Mutations in a minibinder designed against a MafI family immunity protein

The target is a MafI family immunity protein from an unclassified Mycobacterium.

Target sequence: MSLLERLAEMLRLFEGRVPERDIAIAREFLDVGEYGVALEQLTYALTEYEAVPLRTSERAELLDLAHTMGIERSVEQIGDCPPYSDEQ

Starting binder sequence: MLSLDELAERYAEKRNVGAEGYRYVRAAAAVAKKAQKEKGLSLEEAREYLAERLSLYFGEDEEVVREFFA

Structure prediction before any mutation:
């Protein structure tokens, strides 16, 4: 899957779990090919208010995106999110 | 004839936004250029759109943003 498709999927998964305004802003960046800032906006929103719990698969994908794009701040923010209490 | 890119750069310099801020400013310029093309905006309308995006992204009043364009 392309970076565009991967980021679009992550934004869809976090709808309702991250404020709508942050999702909309990240989507605007995605629509103009600013994939790095789209990820930065999403990972900022994951920790700005209450840290959003992440499933193992969600954390792995976000970390891979952050490492692929070389965004250390996003790696740190992802690391600050607690695990999801539901297994899987 | 300041382009949207030049206005965004002025904002970034005068506000002294830092490295991460420069990335957001470039993204704002890209968003405004896309809107200009898709909606057929005049230069003045596109400038207002850019000010709105920067206001949203940086949490500043649009009037303050426009002052940095000067």
């Amino acid at each position: 899957m392309s970076l565009l498709e991967r980021l679009a999927e992550m934004l869809r998964l976090f709808e309702g779990r991250v404020p709508e305004r942050d999702i909309a802003i990240a989507r605007e960046f995605l629509d103009v090919g600013e994939y790095g800032v789209a990820l930065e906006q999403l990972t900022y929103a994951l920790t700005e208010y209450e840290a959003v719990p992440l499933r193992t698969s969600e954390r792995a994908e976000l970390l891979d995106l952050a490492h692929t794009m070389g965004i250390e701040r996003s790696v740190e923010q992802i690391g600050d999110c607690p695990p999801y209490s539901d297994e899987q | 004839m300041l382009s949207l890119d030049e206005l965004a750069e002025r904002y970034a310099e005068k506000r002294n936004v830092g490295a991460e801020g420069y990335r957001y400013v470039r993204a704002a310029a890209a968003v405004a250029k896309k809107a200009q093309k898709e909606k057929g905006l005049s230069l003045e309308e596109a400038r207002e759109y850019l000010a709105e995006r920067l206001s949203l992204y940086f949490g500043e009043d649009e009037e303050v943003v426009r002052e940095f364009f000067a």

All structures and effects described here are predictions from a structural model, and none has been verified by experiment.

The first variant carries Val31→Thr in the binder's second helix, where the valine packs against target Glu28 and Val32. This form is predicted to perform worse than the starting design, which remains the current lead. Threonine keeps those contacts and reaches target Phe29, but binder Leu56 and Tyr57 lose hold of target Ile25. A hydroxyl may be unwelcome on this largely nonpolar patch.

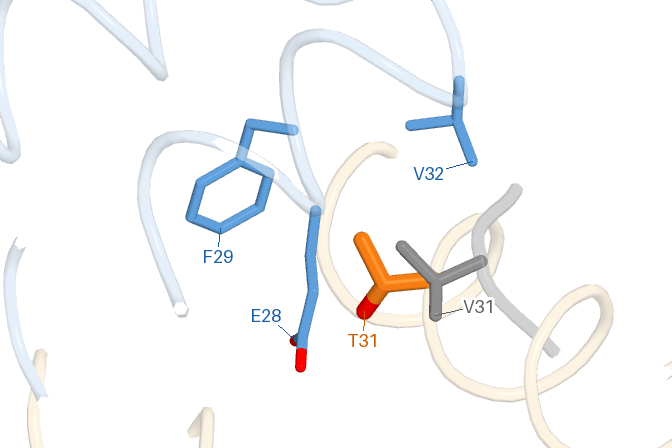
Binder Val31→Thr beside target Glu28, Phe29 and Val32, with the old side chain gray, the new one orange and target residues blue. In every panel, a dashed line is a polar contact in that particular model; the text counts only contacts that most of the models share.

Leu56→Tyr replaces a leucine in the binder's third helix that rests on target Ile25. The predicted change in binding is a decrease. The tyrosine spreads over target Arg21, Asp22, Ile25 and Gln41, hydrogen bonding to Asp22 and Gln41, but binder Tyr57 loses its contacts with target Ile25, Glu28 and Phe29. The larger ring seems to gain its contacts at its neighbor's expense.

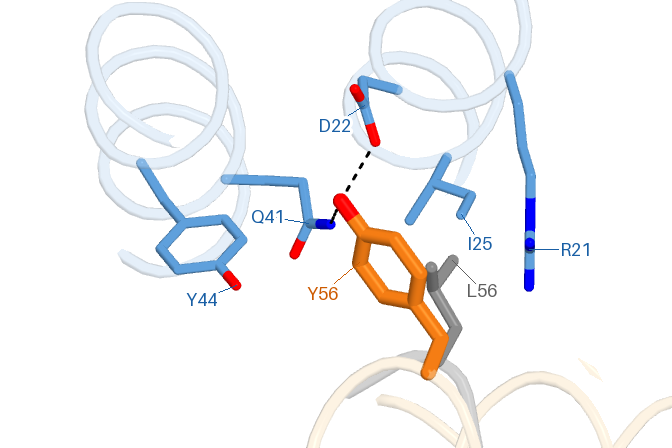
Leu56→Tyr with target Arg21, Asp22, Ile25, Gln41 and Tyr44, the old binder overlaid on the new pose.

Glu20→Asn and Lys34→Arg come together in the binder's second helix. Glu20 forms a salt bridge with target Arg73 but lies near the like charge of target Glu40, while Lys34 packs on target Val32. The pair is expected to lower affinity. Asn20 only grazes Glu40, and Arg34 keeps Val32 while adding packing and a backbone hydrogen bond at target Asp31. The lost salt bridge is a doubtful explanation on its own, since the repulsion disappears with it.

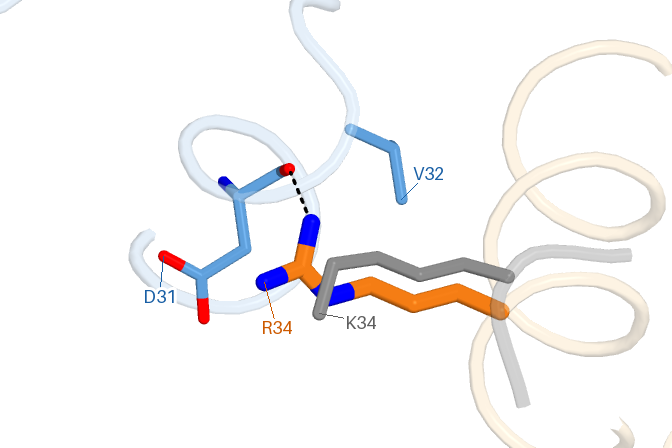
Lys34→Arg next to target Asp31 and Val32.

The next variant combines Arg23→Ile and Ala30→Val, also in the second helix. Arg23 forms a salt bridge with target Glu40, and Ala30 sits against target Val32. Predicted binding is severely impaired, and the model cannot place the binder with confidence. Removing the charge pair is a plausible cause, although valine, which favors helices less than alanine does, could contribute.

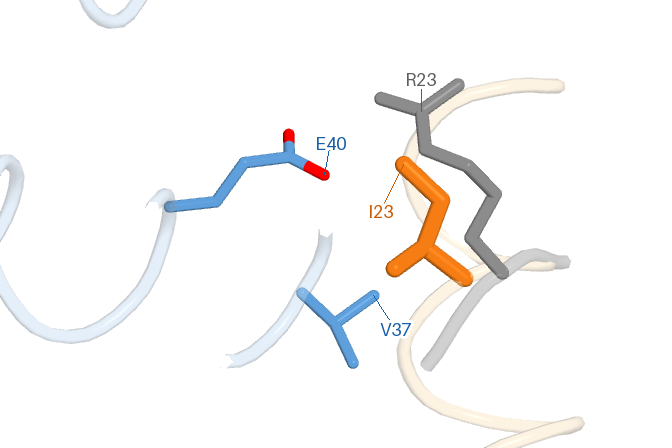
Arg23→Ile with target Val37 and Glu40, the variant overlaid on the earlier design's pose.

Ala27→Gly alters a second-helix residue lying on target Phe29 and Glu34, and Arg53→His alters a third-helix residue that packs and forms a salt bridge with target Glu28. Probably, these mutations leave the binder binding about as tightly, and they are not carried forward. Glycine makes only faint contact, while histidine hydrogen bonds to Glu28 and packs on target Ile25. Binder Tyr49 also engages Glu28, perhaps offsetting contacts lost by binder Leu56 and Tyr57.

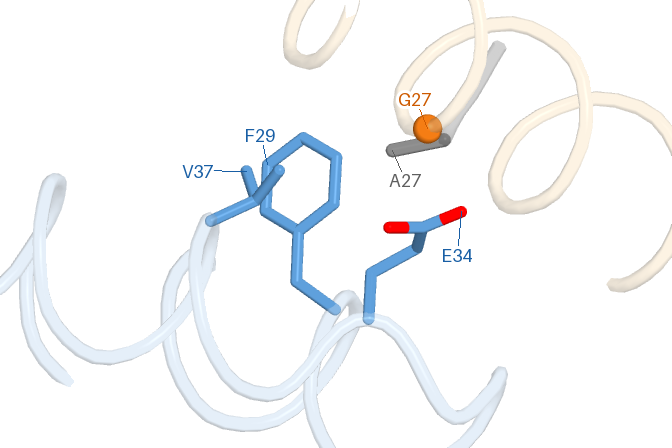
Ala27→Gly near target Phe29, Glu34 and Val37.

Glu20→Phe, made alone, replaces the binder glutamate lying between target Glu40 and Arg73. This form is predicted to perform on a par with the current lead, which stays unchanged. The ring packs against both target residues. Losing an attraction and a repulsion together may roughly balance out.

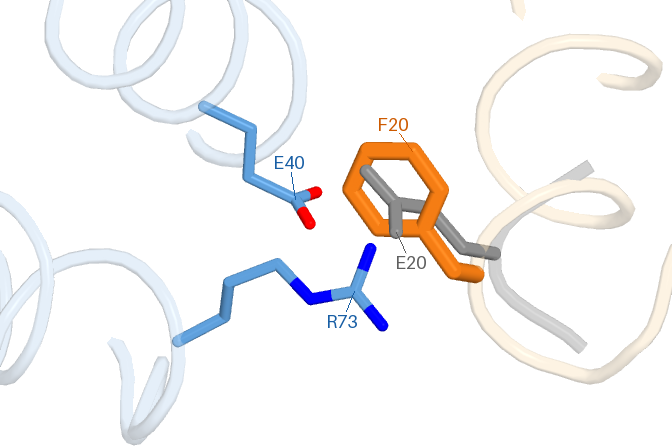
Glu20→Phe with target Glu40 and Arg73.

Tyr24→Met and Arg53→Phe change the second-helix tyrosine that packs on target Phe29 and Val37 and the arginine paired with target Glu28. The computed effect on binding is a large decrease, and no reliable pose emerges. Unlike histidine, phenylalanine at position 53 offers Glu28 no polar partner, which may matter, but the methionine's effect cannot be separated out.

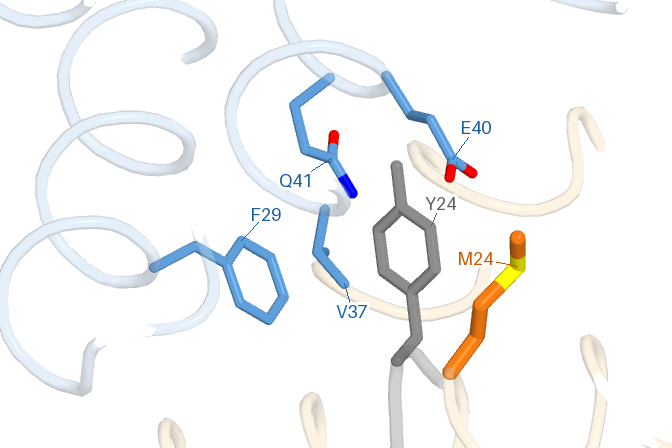
Tyr24→Met among target Phe29, Val37, Glu40 and Gln41.

Tyr24→Val, on its own, shortens the same binder side chain that rests on target Phe29 and Val37. It is expected to raise affinity, and the variant becomes the current lead. Valine makes only marginal contact with either residue, so the contacts do not explain the gain. Possibly the smaller side chain lets the rest of the binder settle better.

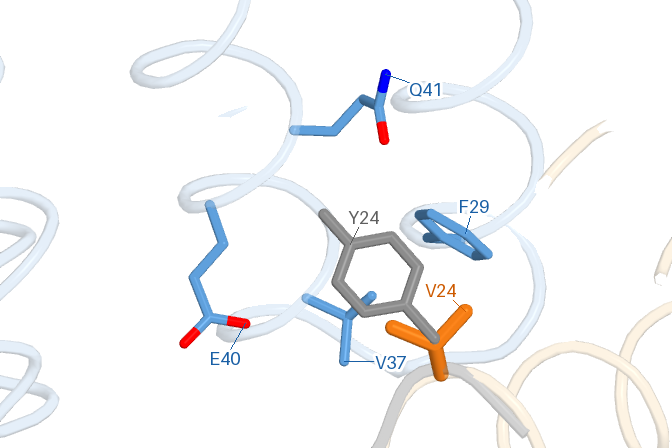
Tyr24→Val among target Phe29, Val37, Glu40 and Gln41.

On this background, Glu20→Phe is paired with Gly59→Glu. Binder Glu20 now has only its unfavorable approach to target Glu40, and Gly59, in a loop, has no stable contact. Modelled binding is improved, and both mutations enter the current lead. Phe20 packs on Glu40, while Glu59 packs against target Arg21 and forms a salt bridge with it. Backbone hydrogen bonds also appear from binder Leu56 and Tyr57 to Arg21, and Tyr57 packs on target Glu28. Since Glu20→Phe was neutral earlier, the Arg21 contacts are the likelier source of the gain, though the background differs and relieved repulsion may help.

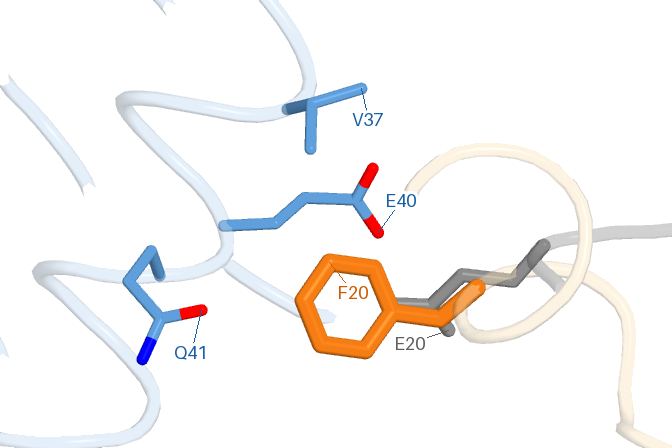
Glu20→Phe beside target Val37, Glu40 and Gln41.

Ala30→Lys changes the alanine against target Val32, and Leu41→Met changes a binder loop residue with no persistent target contact. The pair probably leaves the binder binding more tightly, and this variant becomes the current lead. Lysine keeps the Val32 contact and extends to target Glu34, packing on it and forming a salt bridge, while Met41 stays out of the interface. A long chain with a positive tip suits a nonpolar spot bordered by an acid, making lysine the likelier contributor, although neither mutation is tested alone.

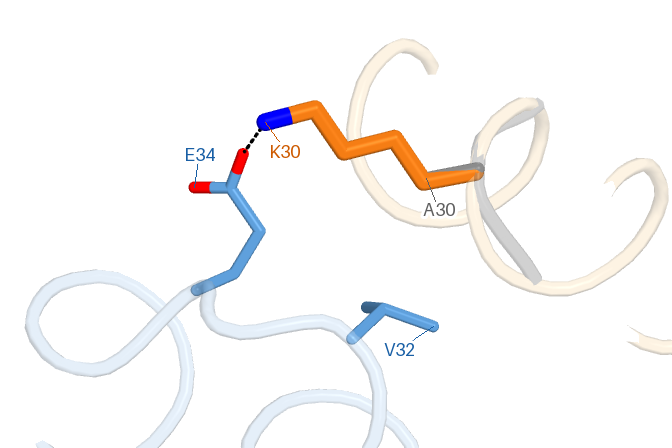
Ala30→Lys with target Val32 and Glu34.

Arg23→Ile returns together with Leu56→Asp. Binder Arg23 pairs with target Glu40, while Leu56 packs on target Ile25 and hydrogen bonds through the backbone to target Arg21. This form is predicted to perform far worse than the current lead. Ile23 packs on target Val37 instead, and Asp56 keeps the backbone bond but trades Ile25 for a salt bridge with Arg21. That bridge may add little, because binder Glu59 already supplies a countercharge there. Both variants containing Ile23 fare very poorly, which suggests, without proving, that Arg23 matters.

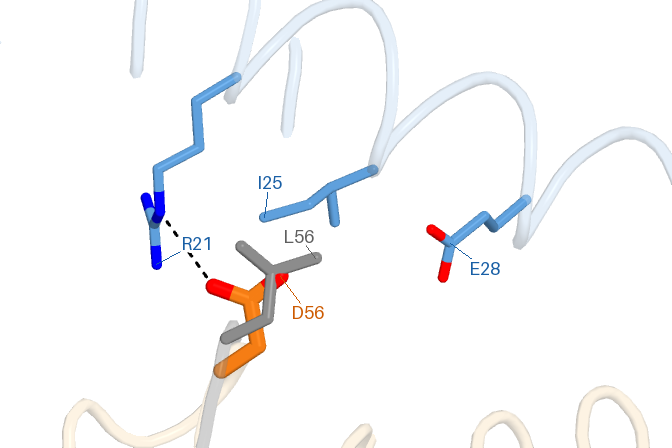
Leu56→Asp near target Arg21, Ile25 and Glu28.

Phe20→His and Lys30→Gln replace the binder's ring on target Glu40 and its lysine on target Val32 and Glu34. The expected change in binding is a decrease. Histidine still packs on Glu40 and adds a hydrogen bond, whereas the uncharged glutamine retains only Val32. Loss of the Glu34 salt bridge is the more evident cost, though histidine may share responsibility.

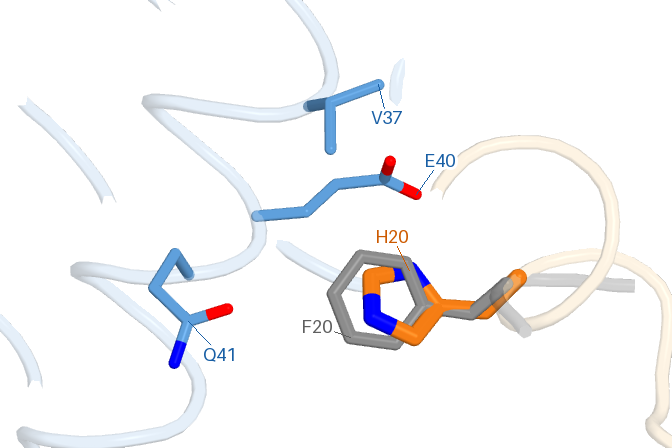
Phe20→His beside target Val37, Glu40 and Gln41.

Leu56→Phe and Tyr57→Glu alter adjacent third-helix residues, both of which pack on target Ile25 and make backbone hydrogen bonds to target Arg21. Tyr57 also packs on target Glu28 and Phe29 and hydrogen bonds to Glu28. The mutations are expected to lower affinity sharply. The binder shifts, leaving Phe56 on Arg21 and Ile25 and Glu57 on Phe29 alone. The backbone bonds disappear, as do the salt bridges of binder Arg23 and Glu59. An acid is probably a poor substitute for a ring that covers nonpolar surface beside another acid.

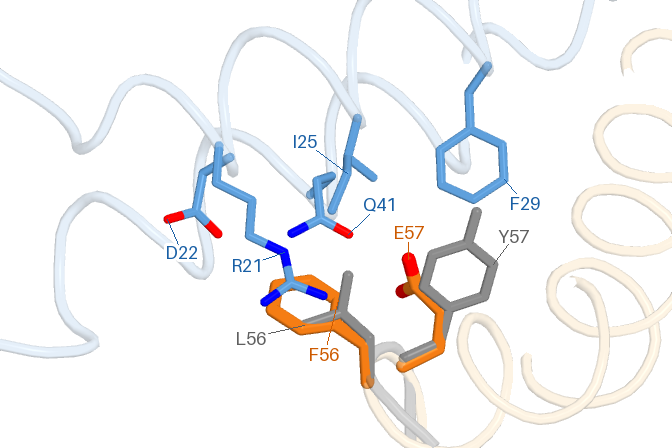
Leu56→Phe and Tyr57→Glu with target Arg21, Asp22, Ile25, Phe29 and Gln41, the old binder overlaid on the new pose.

Phe20→Thr and Tyr57→Trp replace the binder's ring on target Glu40 and the tyrosine spanning target Arg21, Ile25, Glu28 and Phe29. Binding is predicted to be strongly impaired. Threonine hardly reaches Glu40, and tryptophan lies on target Glu40 and Gln41, away from the tyrosine's site. Binder Leu56 and Glu59 also lose their bonds to Arg21. The bulkier indole may not fit where tyrosine does, though the lost packing at position 20 could add to the damage.

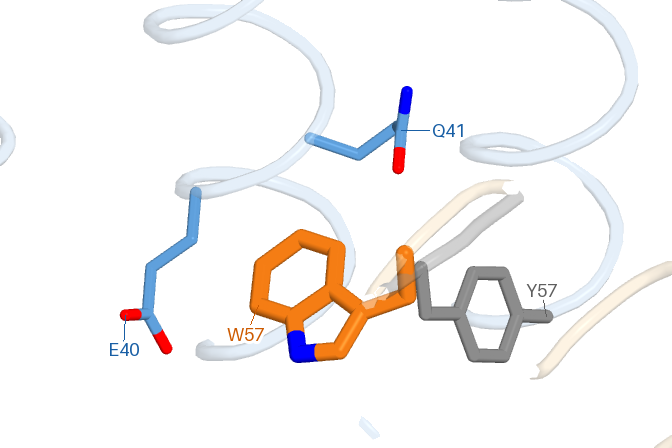
Tyr57→Trp with target Glu40 and Gln41, the old binder overlaid on the new pose.

Arg53→Glu reverses the binder charge paired with target Glu28, and Leu56→Ile reshapes the residue contacting target Ile25 and Arg21. Probably, the pair leaves the binder binding much less tightly. Glu53 packs on Ile25 but sits near the like charge of Glu28, and Ile56 keeps Ile25 without the backbone bond to Arg21. The pose shifts, costing binder Arg23 its salt bridge and binder Tyr57 its contacts with Arg21 and Ile25. Repulsion is a likely cause, possibly compounded by isoleucine's branching close to the helix backbone.

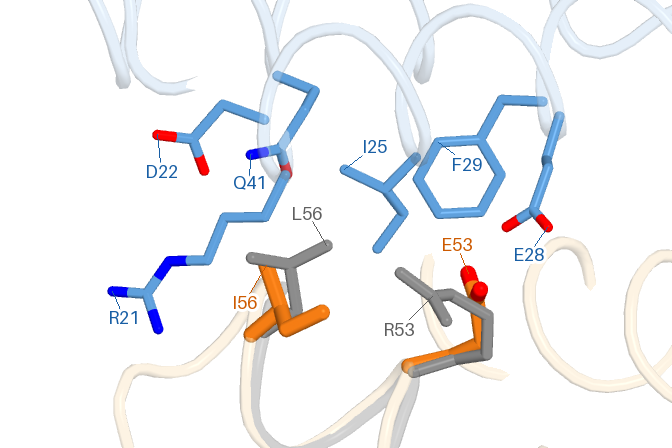
Arg53→Glu and Leu56→Ile with target Arg21, Asp22, Ile25, Glu28, Phe29 and Gln41, the old binder overlaid on the new pose.

Phe20→Leu and Arg23→Glu change the binder residues that respectively pack on and form a salt bridge with target Glu40. This form is predicted to perform worse than the current lead. Leucine still packs on Glu40 and reaches target Arg73, but Glu23 turns an attraction into a repulsion, the likelier cause. The loss is smaller than in the Ile23 variants, so losing the salt bridge may not fully account for those results.

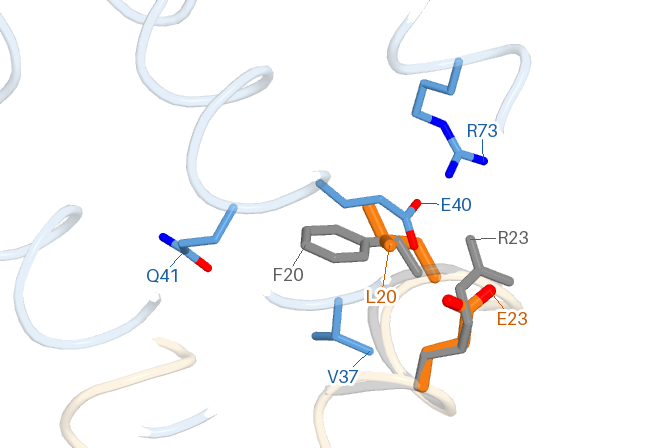
Phe20→Leu and Arg23→Glu with target Val37, Glu40, Gln41 and Arg73.

The best design overall carries Glu20→Phe, Tyr24→Val, Ala30→Lys, Leu41→Met and Gly59→Glu. It is predicted to bind far better than the starting design, with a confidently modelled interface.

Final binder sequence: MLSLDELAERYAEKRNVGAFGYRVVRAAAKVAKKAQKEKGMSLEEAREYLAERLSLYFEEDEEVVREFFA

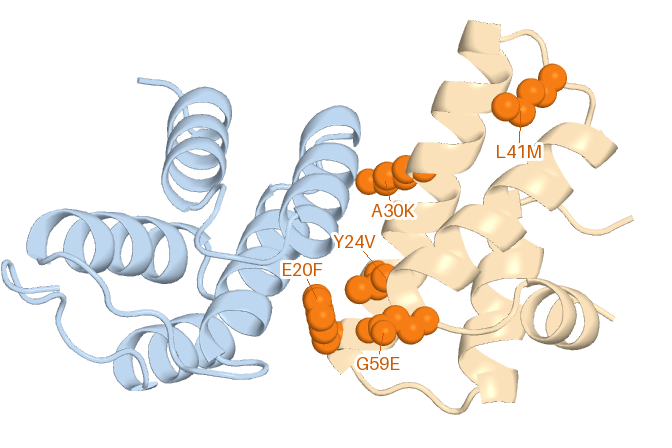
The final complex, with the target pale blue, the binder pale orange and side chains that differ from the start as orange spheres.

For this target, the predictions favor nonpolar packing on its Ile25, Phe29 and Val32, surrounded by complementary charges. Binder Leu56 and Tyr57 cover Ile25 and Phe29 and hold target Arg21 through backbone hydrogen bonds, with the tyrosine also bonding to target Glu28. Every variant that replaces either is predicted to bind less well. Binder Ala27, Val31 and Lys34 complete the packing along the second helix, where valine is favored over threonine at position 31 and over tyrosine at position 24.

The favored charges are positive at binder positions 23, 30 and 53, facing target Glu40, Glu34 and Glu28 respectively, and negative at position 59, facing target Arg21. Histidine appears tolerable at 53, and phenylalanine suits position 20. Most of these preferences are inferred from paired mutations. The predictions argue against acids at positions 23, 53, 56 and 57, against larger rings at 56 and 57, and against gaining new contacts by displacing Tyr57 from its site.